# Fitting an antibody to the helical face of LsrG

An antibody has little to grip on a protein surface rich in alanine. The site considered here, on the bacterial autoinducer 2 modifying protein LsrG, is mostly helical, with small methyl side chains set among larger hydrophobic residues and charged ones. The chemical problem was to cover the nonpolar surface closely while giving the polar groups suitable partners.

The target sequence: MLIVHCNVHTTPDGVGAFKAASLANAEASRLEPGVEVFELIQSDEDPTVFCLVEHYTDPADLEFHKTQKHYLVWREAVADLMAEPRRTVKYHRV

The starting antibody Fv: VH: EVQLLESGGGLVQPGGSLRLSCAASGFTLSDGYMNWVRQAPGKGLEWVSSIQPIGDETYYADSVKGRFTISRDNSKNTLYLQMNSLRAEDTAVYYCAGYGLDVFKEVWGQGTTVTVSS VL: DIQMTQSPSSLSASVGDRVTITCRSSQRIVLELNWYQQKPGKAPKLLIFVAIVLRSGVPSRFRGSGSETDFTLTISGLQPEDSATYYCQQDRPYPETFGGGTKVEIK

Modelled complex:
Amino acid sequence: MLIVHCNVHTTPDGVGAFKAASLANAEASRLEPGVEVFELIQSDEDPTVFCLVEHYTDPADLEFHKTQKHYLVWREAVADLMAEPRRTVKYHRV
Amino acid sequence: EVQLLESGGGLVQPGGSLRLSCAASGFTLSDGYMNWVRQAPGKGLEWVSSIQPIGDETYYADSVKGRFTISRDNSKNTLYLQMNSLRAEDTAVYYCAGYGLDVFKEVWGQGTTVTVSS
Amino acid sequence: DIQMTQSPSSLSASVGDRVTITCRSSQRIVLELNWYQQKPGKAPKLLIFVAIVLRSGVPSRFRGSGSETDFTLTISGLQPEDSATYYCQQDRPYPETFGGGTKVEIK
């Protein structure tokens, strides 16, 4: 099990578009056979702060995810919506 | 610079065959979602075929199934559309388009014209 | 198959006008709706994807909205260079389908 947290800080004007693009990406990603969890969460303290919470059966499933059209589209869509580079952190279940 | 360039169009009789080529430059075609889209004279856009990067799965519009075959040659960075049993209704400008994994950007060619006529 | 019904088929408007083009899908789609601009003799140009996201370099007078089955392209402050045919497209699931197009002409 590979767990990924994709941490994003949007511009103030980018909140709505980031939500929409990320929810569409999440819905498509949940249909991938190697994805167990894919959800967007937003900080209660700062509405410009988000995390994509991703659970993959195997590290190879993350690599497969990065080849998917919905991932490529998401990456183009949100590129100009981020106030700073996104920070991706990997975990394993203990 | 990222480009797609179609070629291989021309005049062909009904029942004939043509192979269209789409050469990619500035990105790697083998890792891309690639499509053929056509436009008959004075008409709208029509999706024809797609090929996916993993497993090379292929998809076709009902109007071309069994007659057209999409493929790619990774050593030449080129996408193909083999068109057999051509009909007058296949007369169109054919565009290739898609996403490359190393560019994260949708790209279109300028099209190649196929005319199917006696 | 998902059918995309686009309206109007054509419109004529003045520079500075606000124009609205609609696209209705026969089934629910998950924001995988694109808007293209095409000028005579040219390849289509992607303007908006994921229903609402403006592609880099596209003027801010273009806006996409809608969800599920009803989608809209709005041009606020129409310019002479916006004279073109506009297409909506759904690209998931297969087969991919385009709307019939809307020709926008300047009076």
């Amino acid at each position: 099990m590979l767990i990924v947290h994709c941490n994003v800080h949007t511009t103030p004007d980018g909140v709505g578009a980031f939500k929409a693009a990320s929810l569409a990406n999440a819905e498509a990603s949940r249909l991938e056979p190697g994805v167990e969890v894919f959800e967007l969460i937003q900080s209660d303290e700062d509405p410009t702060v988000f995390c994509l919470v991703e659970h993959y059966t195997d590290p190879a499933d993350l690599e497969f995810h990065k080849t998917q059209k919905h991932y490529l589209v998401w990456r183009e869509a949100v590129a100009d919506l981020m106030a700073e580079p996104r920070r991706t952190v990997k975990y394993h279940r203990v | 610079e990222v480009q797609l360039l179609e070629s291989g169009g021309g005049l062909v009789q009904p029942g004939g065959s043509l192979r269209l080529s789409c050469a990619a430059s500035g990105f790697t075609l083998s890792d891309g979602y690639m499509n053929w889209v056509r436009q008959a004279p004075g008409k709208g856009l029509e999706w024809v075929s797609s090929i996916q990067p993993i497993g090379d799965e292929t998809y076709y519009a009902d109007s071309v199934k069994g007659r057209f075959t999409i493929s790619r040659d990774n050593s030449k960075n080129t996408l193909y559309l083999q068109m057999n049993s051509l009909r007058a209704e296949d007369t169109a400008v054919y565009y290739c388009a898609g996403y490359g994994l190393d560019v994260f950007k949708e790209v279109w060619g300028q099209g190649t014209t196929v005319t199917v006529s006696s | 198959d998902i059918q995309m019904t686009q309206s109007p088929s054509s419109l004529s408007a003045s520079v500075g006008d606000r124009v609205t083009i609609t696209c209705r899908s026969s089934q629910r789609i998950v924001l995988e709706l694109n808007w293209y601009q095409q000028k005579p003799g040219k390849a289509p140009k992607l303007l908006i994807f994921v229903a609402i996201v403006l592609r880099s370099g596209v003027p801010s007078r273009f806006r996409g909205s809608g969800s599920e089955t009803d989608f809209t392209l709005t041009i606020s402050g129409l310019q002479p260079e916006d004279s073109a045919t506009y297409y909506c497209q759904q690209d998931r699931p297969y087969p991919e389908t385009f709307g019939g197009g809307t020709k926008v002409e300047i009076k």

All structures and outcomes here came from a structural model and, however plausible, remain unverified predictions. Antibody residues are marked VH or VL and numbered sequentially along each chain, and residues without a chain label belong to the target. A script chose the edits, and each variant was compared with the working design, the best one up to that point.

1. The first variant combined VL L31K, VL F49Y and VL V50L. The leucine had rested on the target's A20 and A24, the framework phenylalanine on V73, E76 and A77, and the valine on A21. It ranked lower and was set aside. The lysine left the alanines for a salt bridge with E27, the tyrosine hydrogen-bonded to the backbone of V73 and A77, and the new leucine reached A24, H70 and V73. The added polar bonds may not have repaid the disturbed nonpolar contacts, but no single edit could be blamed.

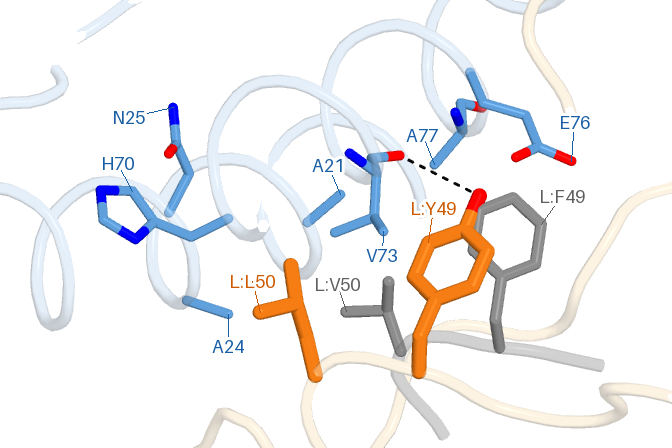
VL V50L and VL F49Y near the target's A21, A24, H70, V73 and A77, with old side chains in gray, new ones in orange and target residues in blue. These views use one predicted model apiece and draw its polar contacts as dashes; the discussion ignores those that don't recur across predictions.

2. VH F104D, VL L31E and VL I52E replaced hydrophobic residues that had touched L72 and R75, A20 and A24, and A20, respectively. By the model, this variant was far less likely to bind, and it was dropped. No reliable pose emerged. Carboxylates are costly to strip of water, and the largely nonpolar surface probably offered too little in return.

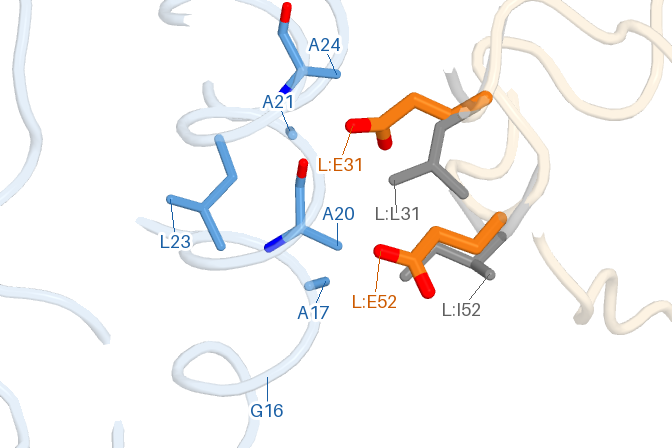
VL L31E and VL I52E, overlaid on the earlier pose, near the target's A17, A20, A21 and A24.

3. Next came VH Y99Q, VH L101M and VL R55W. The tyrosine had lain against L72 and V73, the leucine against T67 and L72, and the arginine had formed a salt bridge with E76. The result was far inferior by the score, so the working design stood. The model could not place the antibody with confidence. Losing the charge pair while reshaping CDR-H3 was a plausible cause, though the edits were not separated.

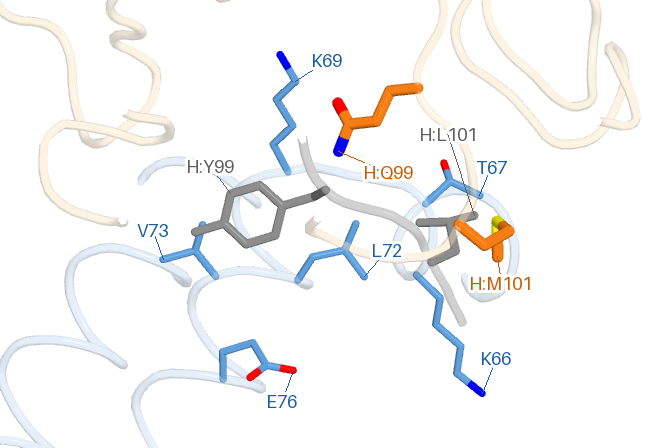
VH L101M and VH Y99Q beside the target's T67, L72, V73 and E76.

4. VH Y99F and VH L101F altered the same CDR-H3 residues around T67, L72 and V73, while VL F49L replaced the ring lying over V73, E76 and A77. The combination was predicted to be strongly deleterious and was discarded. Its pose was uncertain, leaving no contacts to interpret. All the new side chains were hydrophobic, which suggested that shape mattered as well as greasiness.

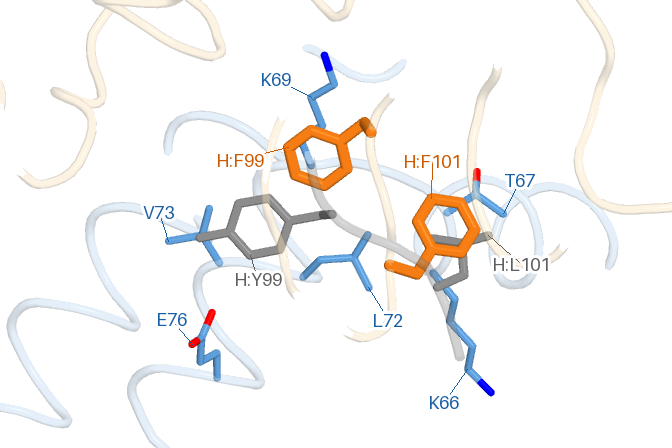
VH L101F and VH Y99F near the target's T67, K69, L72 and V73.

5. VL R28G removed a CDR-L1 arginine that had formed a salt bridge with E27. The variant ranked about level and was not adopted. Glycine made no lasting contact with the target, so the bridge had probably contributed little, as is common for charge pairs exposed to water.

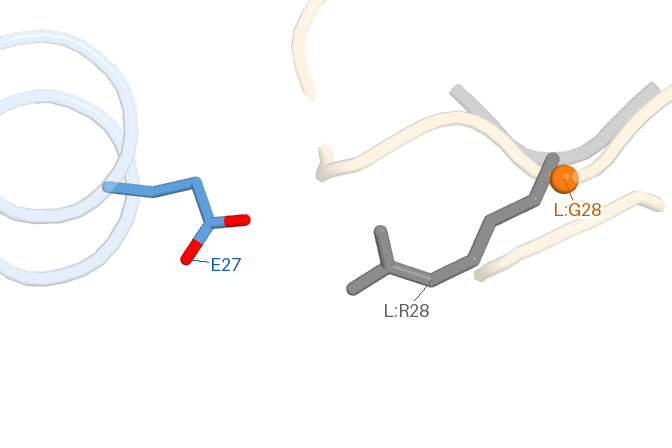
VL R28G and the target's E27.

6. In CDR-H2, VH I54P replaced an isoleucine that had touched F64 and T67. This variant ranked higher and became the working design. Proline kept the F64 contact. Backbone hydrogen bonds appeared from VH P53 to Q68 and from VL D91 to K69, and VL I52 reached A17, although VH L101 lost L72. The more compact residue may have let the loop settle closer to the target.

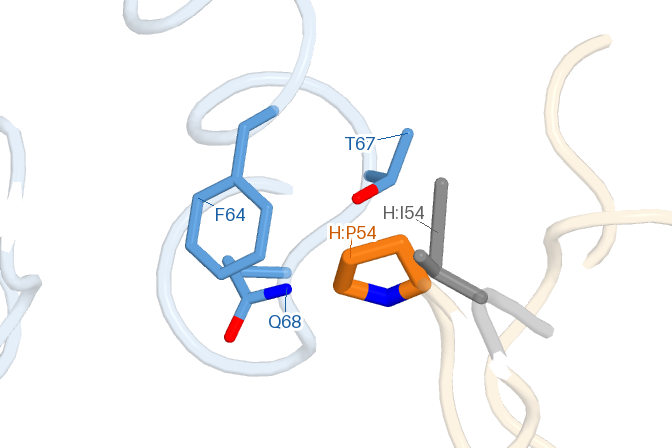
VH I54P beside the target's F64, T67 and Q68.

7. VH G100A added a methyl group in CDR-H3, where glycine had only grazed L72. The edit was predicted to be deleterious and was left behind. Alanine found no stable contact, VH L101 shifted from T67 to L72, and VH K105 lost E76. Glycine probably allowed a loop shape that positioned its neighbours well.

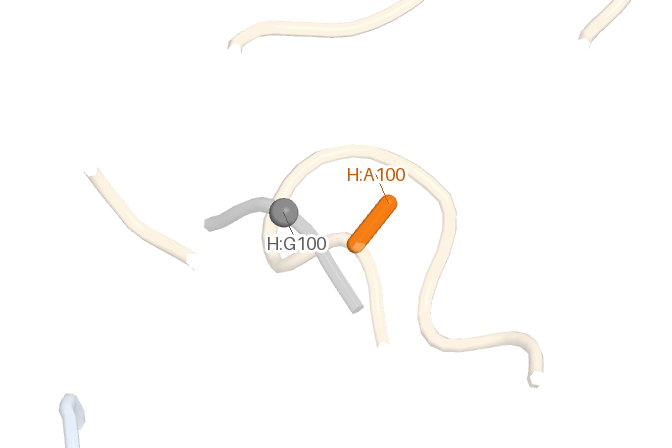
A close view of VH G100A.

8. VH P53L, VH Y99Q and VL L31Y came together. The proline had touched T67 and made a backbone hydrogen bond to Q68. The tyrosine had contacted L72, V73 and E76, hydrogen-bonding to the last, and the leucine had rested on A20. The variant was superior by the score, and all three edits were carried forward. VH L53 only brushed T67 and Q68, VH Q99 kept L72, and VL Y31 kept A20. Some contacts disappeared, including VH P54 with F64, but VH D31 now touched T67, and both the VH G32 backbone and VH Q52 hydrogen-bonded to the T67 backbone. That rearrangement may explain the gain, which could not be credited to one edit. VH Y99Q had also been in variant 3, so that loss had not ruled out glutamine here.

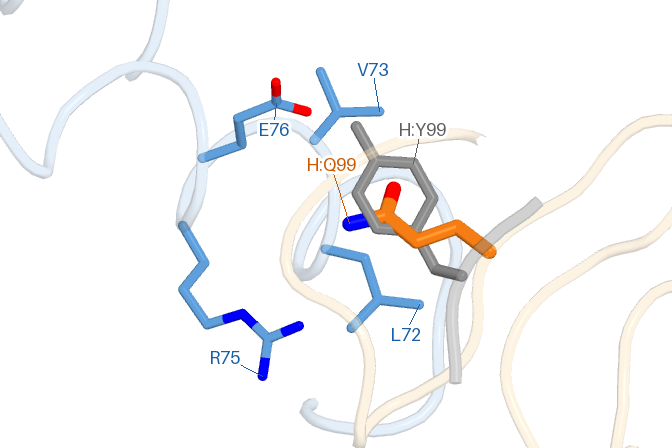
VH Y99Q near the target's L72, V73, R75 and E76.

9. VL F49Y, on its own this time, added a hydroxyl to the ring covering V73, E76 and A77. The model judged it less likely to bind, and phenylalanine stayed. Tyrosine preserved those contacts and added hydrogen bonds to the backbone of E76 and A77, so the contacts alone did not explain the loss. Perhaps burying the hydroxyl cost more than the bonds returned, which would also fit variant 1.

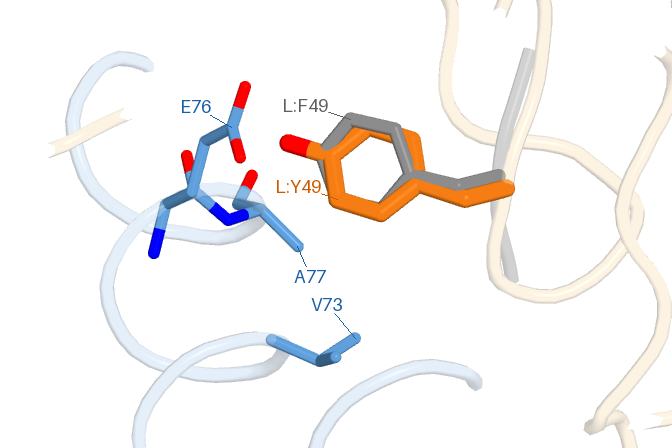
VL F49Y against the target's V73, E76 and A77.

10. This variant carried VH Y33K, VL Y31I and VL D91N. The VH tyrosine had lain against K69, the VL tyrosine against A20, and the aspartate had formed a salt bridge with K69. It ranked far lower and was rejected. The model found no dependable binding arrangement. Placing a positive charge beside K69 while removing a negative one was a likely cause, though VL Y31I could have contributed.

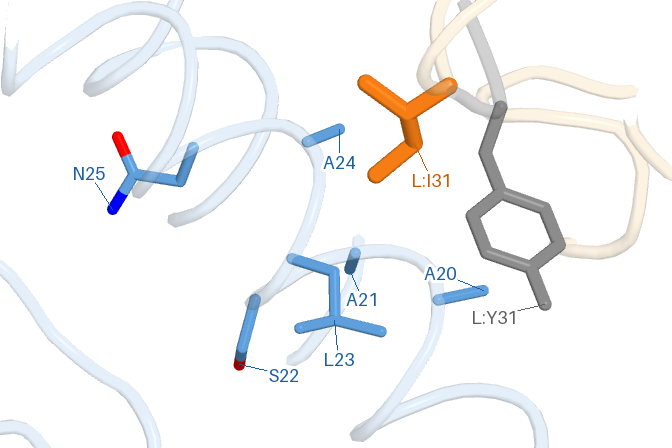
VL Y31I, overlaid on the earlier pose, near the target's A20, A21, L23 and A24.

11. VH L101V shortened a residue whose contact by then was a backbone hydrogen bond to R75. The edit was predicted to be beneficial and joined the working design. Valine kept that bond and also touched T67, while VH F104 lost contact with R75. A short, branched side chain seemed to suit this space. The larger methionine and phenylalanine had appeared only in much weaker-ranking variants, albeit with other edits.

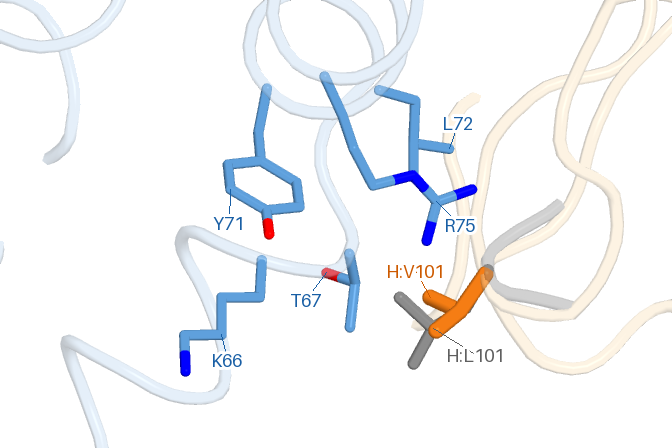
VH L101V among the target's K66, T67, Y71, L72 and R75.

12. VH Y33H changed the CDR-H1 ring lying against K69. It proved inferior by the score, and tyrosine was retained. Histidine still touched K69, and CDR-H3 even gained contacts with L72 and R75, so the contacts gave no clear reason. Tyrosine's larger, electron-rich ring may be the better partner for a lysine.

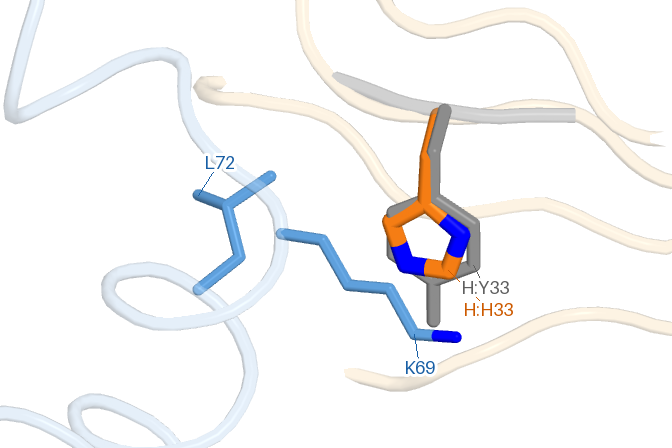
VH Y33H with the target's K69 and L72.

13. VH P54V replaced the proline, which at this stage touched both F64 and T67. The edit was predicted to be neutral, and proline remained. Valine made the same contacts. This suggested that the gain in variant 6 owed more to compact size than to proline's rigidity, although the surrounding design had changed since.

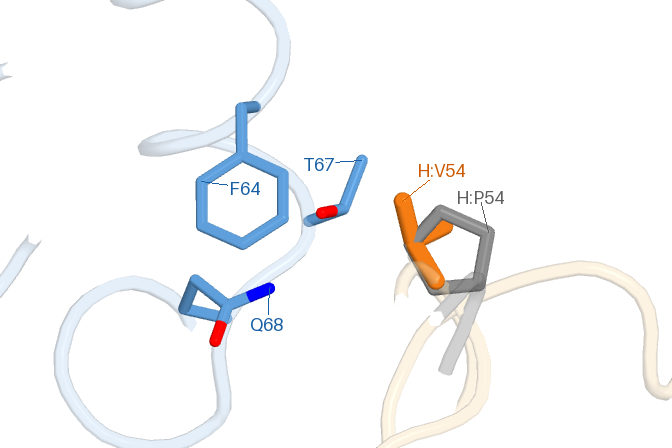
VH P54V next to the target's F64, T67 and Q68.

14. In CDR-L3, VL R92I replaced an arginine that had lain along E27 and A28 and formed a salt bridge with E27. The variant ranked lower and was not kept. Isoleucine touched H70 instead, and VL D91 gained packing with K69. Unlike VL R28 earlier, this arginine had supplied close packing as well as charge, which may be why it was harder to spare.

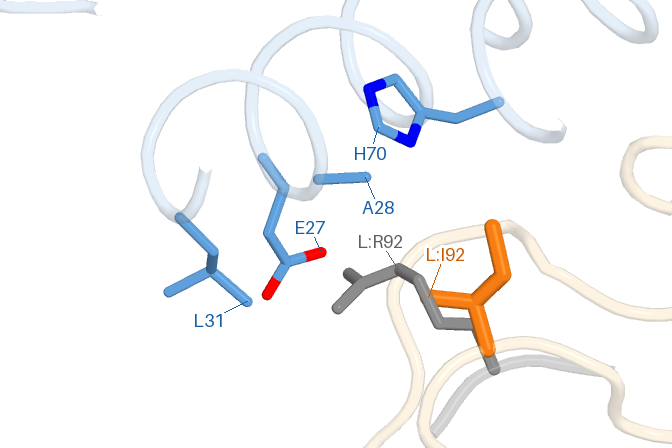
VL R92I near the target's E27, A28, L31 and H70.

15. VL V30S, VL E32F and VL I52V changed residues that had touched L23 and E27, A24, and A17 and A20, respectively. The score was essentially unchanged, as was the working design. Serine hydrogen-bonded to E27, phenylalanine spread over A24, E27 and A28, and valine kept only A17. VL V50 lost A20 and VL R92 lost A28, while VH F104 regained R75. Gains and losses may have cancelled.

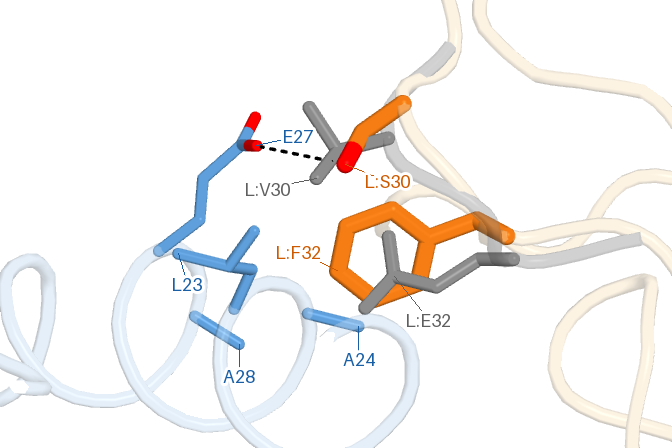
VL E32F and VL V30S along the target's L23, A24, E27 and A28.

16. VH D31E, VH P54V and VH V103I were conservative in size. The aspartate had touched T67, the proline F64 and T67, and the valine had made a backbone hydrogen bond to R75. By the model, the variant was about as likely to bind as before, and it was not adopted. Each new residue kept its predecessor's contacts. VH V101 gained L72, while VH G32 and VH Q52 lost their bonds to the T67 backbone and VH Q52 left Q68. Those bonds were apparently replaceable in this setting.

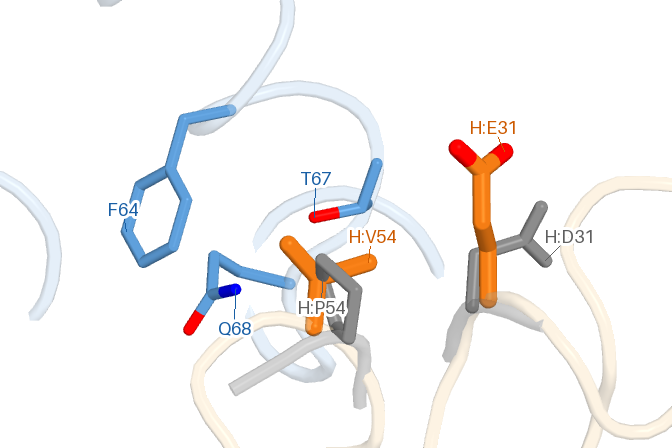
VH P54V and VH D31E near the target's F64, T67 and Q68.

The best design overall was variant 11, which carried VH P53L, VH I54P, VH Y99Q, VH L101V and VL L31Y. It ranked far higher than the start, and its interface was predicted with confidence.

Its sequence: VH: EVQLLESGGGLVQPGGSLRLSCAASGFTLSDGYMNWVRQAPGKGLEWVSSIQLPGDETYYADSVKGRFTISRDNSKNTLYLQMNSLRAEDTAVYYCAGQGVDVFKEVWGQGTTVTVSS VL: DIQMTQSPSSLSASVGDRVTITCRSSQRIVYELNWYQQKPGKAPKLLIFVAIVLRSGVPSRFRGSGSETDFTLTISGLQPEDSATYYCQQDRPYPETFGGGTKVEIK

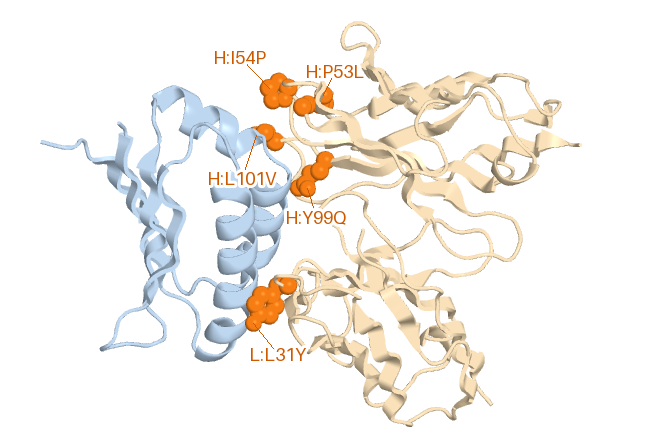
The final complex, with the target in pale blue, the antibody in pale orange and side chains that differ from the start as orange spheres.

For this target, the predictions favored a ring and acidic partners around K69: tyrosine at VH 33, with VL D91 and VL E96 forming salt bridges. They favored arginine at VL 92 against E27 and phenylalanine at VL 49 over V73, E76 and A77. VL R55 paired with E76, though it was never tested alone. Near F64 and T67, compact hydrophobic residues did best, with proline or valine at VH 54 and valine at VH 101. Glycine was preferred at VH 100, in a loop whose backbone bonded to R75. The alanine patch of A17, A20 and A21 was covered by hydrophobic side chains at VL 31, 50, 52 and 53.

The predictions argued against tyrosine at VL 49 and histidine at VH 33. On the weaker evidence of combined edits, they also disfavored charges on the alanine patch, a positive charge beside K69 and bulk at VH 101. An extra hydrogen bond or salt bridge did not by itself make a design rank higher.